Our target is a DUF1569 domain-containing protein from Blastopirellula, or possibly one domain of it. The site is a largely hydrophobic stretch of helix and loop, rich in leucine, valine and proline.

Here is the target: MPILSEVFHPISSQPPLEDLRERLRAIVRSPHVNLGRWTTAQIFYHLAGAIEGSLEGLPQGYSLVVRLLVRPLRHLVTSIRFPPWLPIPQAIRFKLDPPSDAELMAQYERLMKAIDRFQSFQEEHPPHPVLGKLSRAEWIAFHQQHCRHHLSFIRLTKASPNTDP

And here is the starting binder, a three-helix miniprotein of 78 residues: NLSSPFFAQFRNPKARRNAQDAVREVLDIVRAVIEYLEARLASDDDDDDERERLERHIEILRAYRFLLRAFQAYLDSQ

A model of the two together, with the target as the first chain:
């Protein structure tokens, strides 16, 4: 029978967030358009910052009322698979505004490195600035949903799968 | 205790307005999530264990929505 620690930590065939790498590689290798206001580089900047911040600490500044209203729902919101287009309320958006001059390949490499760091991280995560303390499993679910949301604004176009001929 | 520091802050019009805006935004999220989960239950695509989990989530969200509406009414009365 499994020992308690194995039951408490679900067995996975992939490292956390590994499935994101294939989508990120496809985006940088393929023609695509942006459906929202951010460029692809800006989206990668924001996502990399969010993942790095889950290891180092994210920007603060949220009102006590917002934190008290949202924090009791932290376990529920991290357990639900949301539609990726569901808007993120302004009051809870990360304060990780990307610069106008974000460079695609630099932010792609940064984001891939952030995933590497997350996968090898064995310490206690700093608290989420609104939701408070999250378990590692909850952080994984959070990052999956957060990435799915922002990546949903990148649409691959039907063209050469590589660079120009 | 309505005289506590937490409730006393809402006699300040700016703090009260900020709280009202936050409650409204959270209520919008809770409504959207409940509607999504209800639609998912209606589609009948999930197994029995997942359907039970979804029903529990909806119940929790409905109870939370009730408390948020009560807090909203309190803020509106200040």
């Amino acid at each position: 029978m499994p020992i308690l620690s194995e039951v408490f930590h679900p067995i996975s065939s992939q490292p956390p967030l590994e499935d994101l790498r294939e989508r990120l590689r496809a985006i940088v290798r393929s023609p695509h358009v942006n459906l929202g206001r951010w460029t692809t580089a800006q989206i990668f900047y924001h996502l990399a910052g969010a993942i790095e911040g889950s290891l180092e600490g994210l920007p603060q500044g949220y009102s006590l009322v917002v934190r008290l209203l949202v924090r009791p729902l932290r376990h529920l919101v991290t357990s639900i698979r949301f539609p990726p287009w569901l808007p993120i309320p302004q009051a809870i958006r990360f304060k990780l505004d990307p610069p106008s001059d974000a460079e695609l390949m630099a932010q792609y490499e940064r984001l891939m490195k952030a995933i590497d760091r997350f996968q090898s991280f064995q310490e206690e995560h700093p608290p989420h600035p609104v939701l408070g303390k999250l378990s590692r499993a909850e952080w994984i679910a959070f990052h999956q949903q957060h990435c799915r949301h922002h990546l949903s604004f990148i649409r691959l176009t039907k063209a050469s799968p590589n660079t120009d001929p | 205790n309505l005289s506590s520091p937490f409730f006393a802050q809402f006699r300040n019009p700016k703090a009260r307005r900020n709280a009202q805006d936050a409650v409204r935004e959270v209520l919008d999220i809770v409504r959207a999530v409940i509607e999504y989960l209800e639609a998912r239950l209606a589609s009948d695509d999930d197994d029995d264990d997942e359907r039970e989990r979804l029903e529990r989530h909806i119940e929790i969200l409905r109870a939370y929505r009730f408390l948020l509406r009560a807090f909203q009414a309190y803020l509106d009365s200040q």

Every structure and outcome is computed, and none has been confirmed by experiment. Each round makes substitutions in the binder, building on the best design so far, the incumbent.

We begin with Phe6 to Asn and Leu37 to Glu, which are predicted to underperform the incumbent. Phe6, in the first helix, grazes the target's Leu68, and Leu37, in the second, rests against the target's Ile80. The variant has no reliable pose. Polar groups probably suit these greasy neighbours poorly, though we cannot blame either substitution alone.

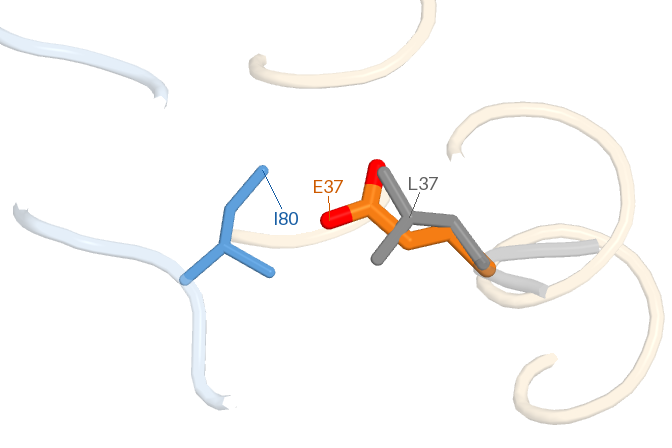
Leu37 to Glu near the target's Ile80, overlaid on the earlier pose, with the old side chain gray, the new one orange and target residues blue. Here and below, any dashes link polar atoms that lie close in one sampled model; some don't hold up in repeat predictions, and the text doesn't count them.

Next we examine Ala19 to Met, and predicted binding is diminished. Ala19, in the second helix, sits against the target's Val65. The variant cannot be placed with confidence, but perhaps methionine is too long for that space.

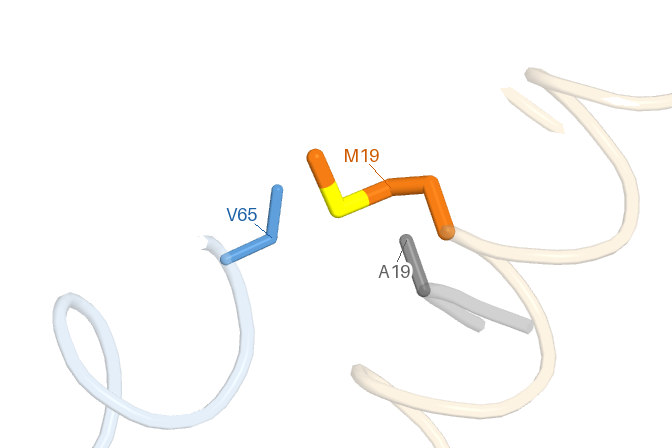
Ala19 to Met beside the target's Val65.

Modelling Glu25 to Gln suggests essentially unchanged binding. Glu25, also in the second helix, hydrogen-bonds to the backbone of the target's Ala91. Glutamine could do likewise without the charge, although its pose is too uncertain to tell.

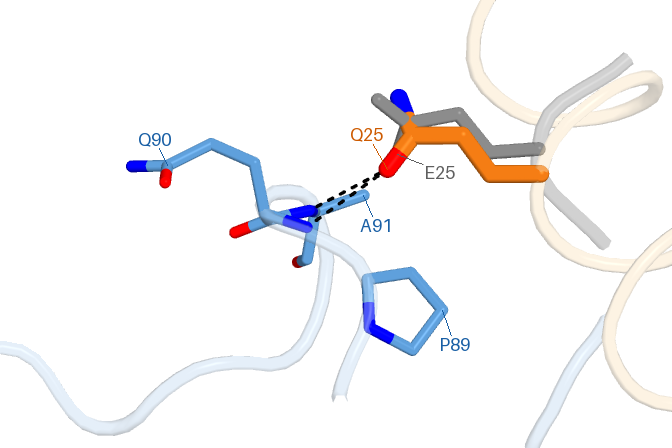
Glu25 to Gln with the target's Pro89, Gln90 and Ala91.

With Glu25 to Leu and Ile60 to Tyr, the predicted interaction gains greatly in strength. Leu25 trades the hydrogen bond for nonpolar contact with Ala91. In the third helix, Ile60 only brushed the target's Leu76, whereas Tyr60 lies against the target's Pro72 and hydrogen-bonds to its backbone. Aromatic rings pack well on proline, so the tyrosine is a plausible contributor, but the substitutions arrive together. Both carry forward.

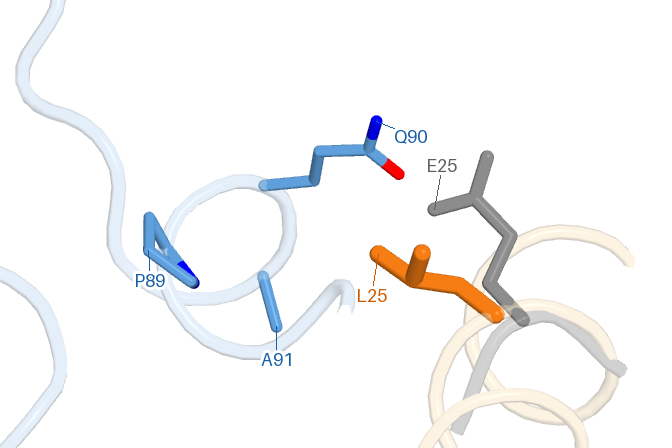
Glu25 to Leu with the target's Pro89, Gln90 and Ala91.

Tyr36 to His and Asp46 to Asn, taken together, rank below the incumbent in the prediction. Tyr36, in the second helix, covers the target's Phe82, Pro83 and Leu86. Histidine holds no lasting contact, the binder shifts, and its contacts with the target's Pro87, Ile88 and Ala91 fall away. Position 46, in a binder loop, makes no stable contact either way, so losing the larger ring is the likelier cause.

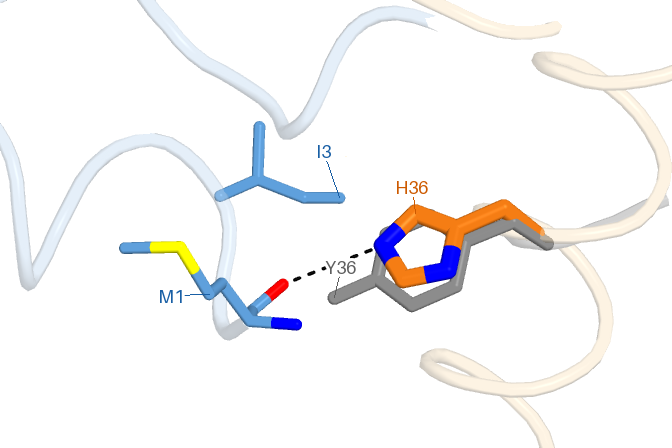
Tyr36 to His with the target's Met1 and Ile3, the old binder overlaid on the new pose.

Now consider Tyr60 to Ile and Tyr64 to Val, which sharply diminish predicted binding. These third-helix tyrosines both lie on the target's Pro72, and Tyr64 also meets its Leu73 and hydrogen-bonds to the backbone of its Leu69. No trustworthy pose remains. Short, branched side chains offer neither ring nor hydroxyl, which may explain the loss.

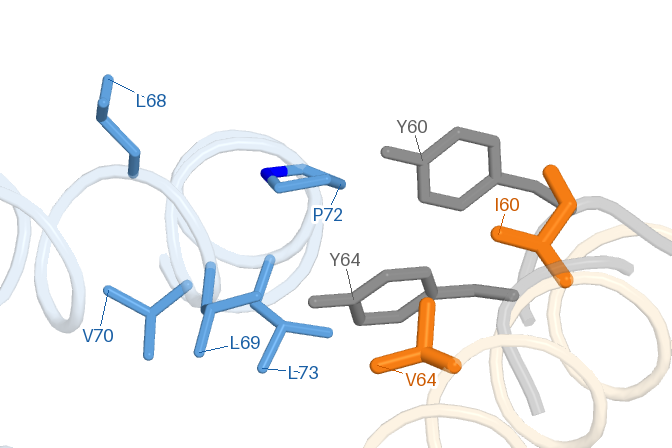
Tyr64 to Val and Tyr60 to Ile with the target's Leu68, Leu69, Val70, Pro72 and Leu73.

The calculation for Gln9 to Val, Val23 to Met and Tyr60 to Ile suggests much poorer binding. Gln9, in the first helix, and Val23, in the second, only skim the target's Val65 and Leu69, respectively. The variant's placement is again uncertain. Removing Tyr60 from Pro72 is common to this round and the previous one, which is suggestive but does not isolate it.

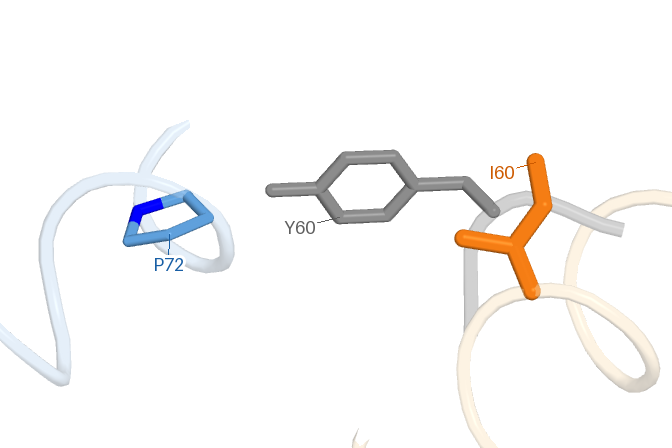
Tyr60 to Ile beside the target's Pro72.

The variant with Leu25 to Glu, Asp28 to Asn and Val33 to Met makes a far stronger predicted interaction. All three lie in the second helix. The restored Glu25 leans on the target's Pro89 and Gln90 and hydrogen-bonds to the backbones of Gln90 and Ala91. Asn28 just reaches the target's Pro87, where aspartate had no steady partner. Met33 keeps valine's contact with Phe82 and exchanges Ile88 for Leu86, while the binder's Ile29 also gains Leu86 and Pro89. The helix seems to fit this target loop better, though the credit cannot be divided. All three are kept, along with Tyr60.

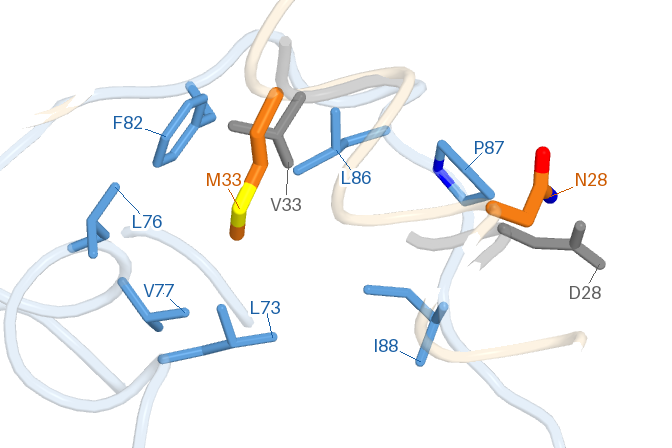
Val33 to Met and Asp28 to Asn with the target's Leu73, Leu76, Val77, Phe82, Leu86, Pro87 and Ile88.

Tyr64 to Met, on its own, is predicted to fall short of the incumbent. Methionine still touches the target's Pro72 and Leu73, but the hydrogen bond to Leu69 disappears, as do second-helix contacts with Leu86 and Pro87. Hydrophobic contact alone seems insufficient here.

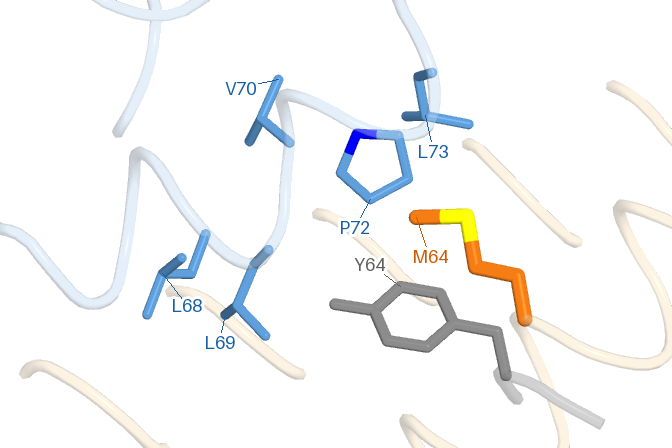
Tyr64 to Met with the target's Leu68, Leu69, Val70, Pro72 and Leu73.

We turn to Met33 to Val and Arg53 to Glu, and computed binding drops steeply. Valine keeps the target's Phe82 and picks up Leu76 but loses Leu86, and the binder's Ile29 and Glu25 let go of Leu86 and Gln90, respectively. In the third helix, Glu53 loses arginine's faint touch on the target's Ser79 and Ile80. Methionine's reach may matter, but so may the charge reversal.

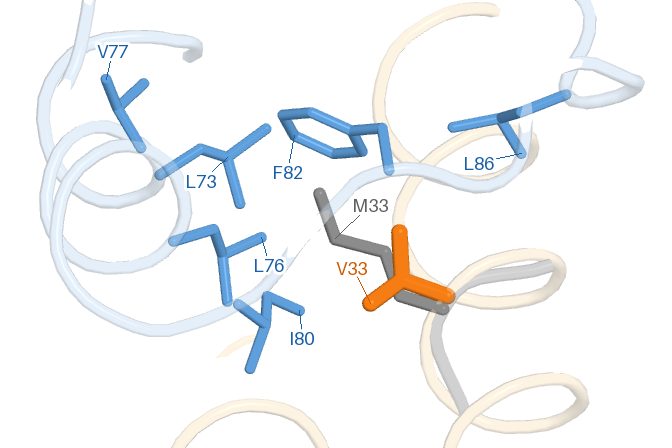
Met33 to Val with the target's Leu73, Leu76, Val77, Ile80, Phe82 and Leu86.

Evaluating Glu25 to Thr and Phe71 to Met points to far weaker predicted binding. Threonine hardly reaches the target's Ala91 and makes neither backbone hydrogen bond, presumably because it is too short. Met71, in the third helix, retains phenylalanine's contact with the target's Leu69, yet the binder's Phe6 loses Val65 and Leu68. Either substitution could contribute.

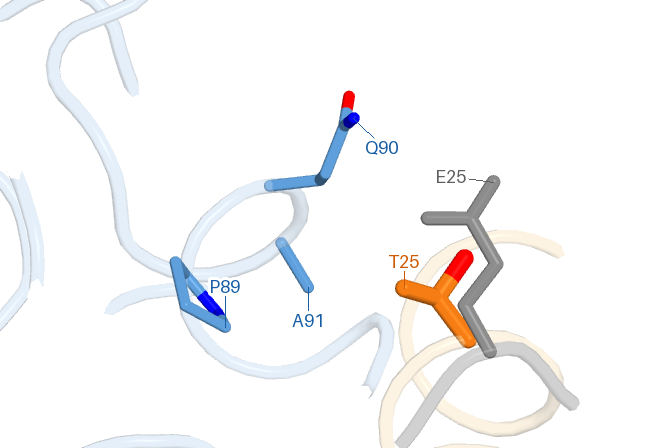
Glu25 to Thr with the target's Pro89, Gln90 and Ala91.

With Glu25 to Gln and Tyr64 to Phe, the modelled interaction loses strength. Glutamine preserves both backbone hydrogen bonds, though not the packing on the target's Gln90. Phenylalanine preserves the contacts with Pro72 and Leu73 but cannot hydrogen-bond to Leu69. Since glutamine was neutral in an earlier design, and Met64 also lost this bond, I suspect the missing hydroxyl.

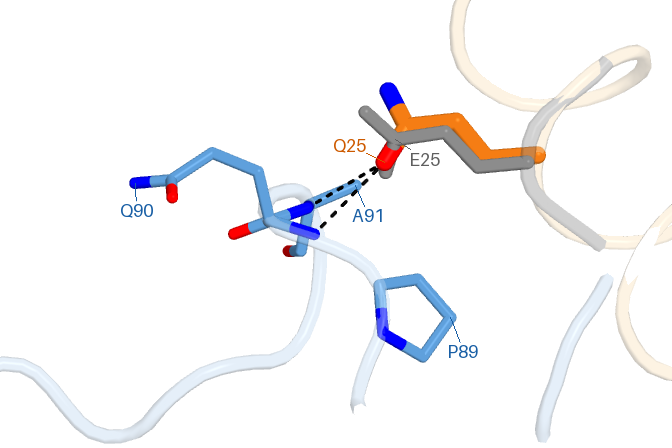
Glu25 to Gln alongside the target's Pro89, Gln90 and Ala91.

Gln9 to Phe is predicted to underperform the incumbent by a wide margin. Glutamine's light touch on the target's Val65 gives way to no stable contact. The binder's Phe6 comes off Val65 and Leu68, and its Ile29 off Leu86. The ring may disturb how the first helix sits, but the local contacts do not explain so large a loss.

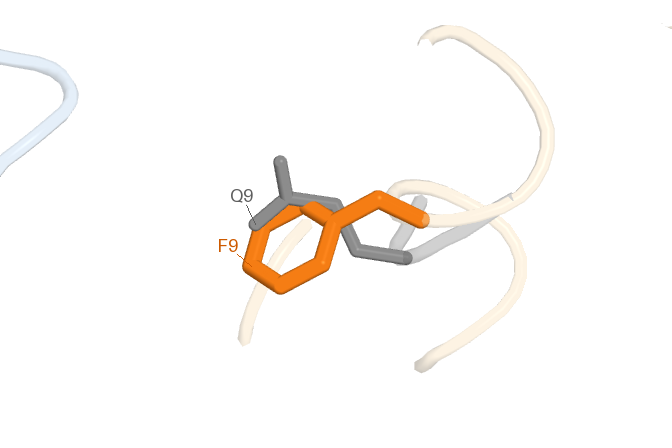
Gln9 to Phe, the old binder overlaid on the new pose, with no target residue close enough to draw.

Here we take the binder's Leu68 to Trp, and predicted binding is about the same. From the third helix, leucine only grazes the target's Leu69, while tryptophan settles against the target's Leu68 and Leu69. Other contacts appear, but the binder's Val30, Ala32 and Tyr60 lose the target's Leu73, Pro87 and Leu76, respectively. Gains and losses may cancel, and the incumbent stays.

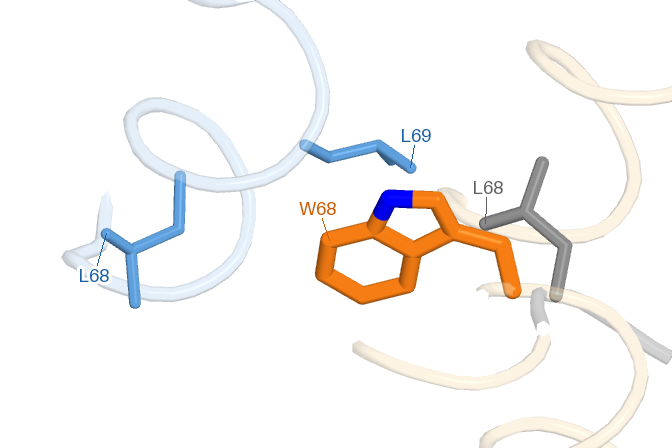
The binder's Leu68 to Trp beside the target's Leu68 and Leu69.

Modelling Ile29 to Leu suggests better binding. Both side chains pack from the second helix against the target's Leu86 and Pro89, but now the binder's Asn28 also rests on Pro87. Leucine branches farther from the backbone and generally suits helices better, so it may seat this segment more snugly. We keep it.

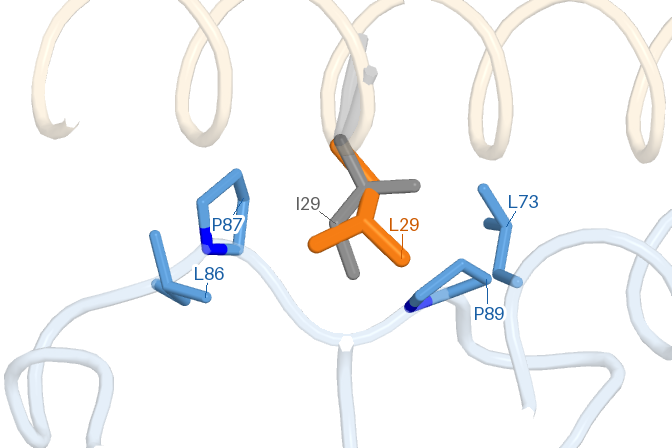
Ile29 to Leu with the target's Leu73, Leu86, Pro87 and Pro89.

That gives us the best design of the run: NLSSPFFAQFRNPKARRNAQDAVREVLNLVRAMIEYLEARLASDDDDDDERERLERHIEYLRAYRFLLRAFQAYLDSQ

It differs from the start by Asp28 to Asn, Ile29 to Leu, Val33 to Met and Ile60 to Tyr. Its predicted binding is far better, and its interface is modelled with confidence.

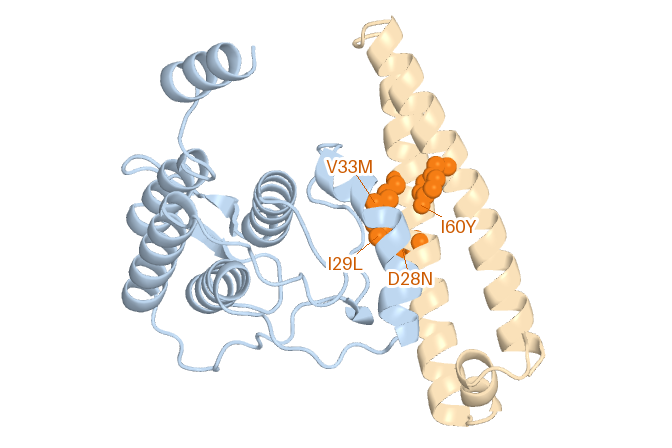
The final complex, with the target pale blue, the binder pale orange and side chains that differ from the start as orange spheres.

So what does this target want? The predictions favor hydrophobic packing combined with hydrogen bonds to its backbone. On the binder's third helix, that means tyrosines at 60 and 64, bonding to the target's Pro72 and Leu69. On the second, it means a long polar side chain such as Glu25 by the target's Gln90, Leu29 against Leu86 and Pro89, Met33 and Tyr36 on Phe82, and Leu37 on Ile80. Asn28 adds contact with Pro87, and the binder's Phe6 and Phe10 cover the target's Val65.

The predictions disfavor extra bulk at binder positions 9 and 19, and replacing Tyr64. With less certainty, because those substitutions came in groups, they also argue against replacing Tyr36 or Tyr60, short side chains at 25 and 33, and polar ones at 6 and 37.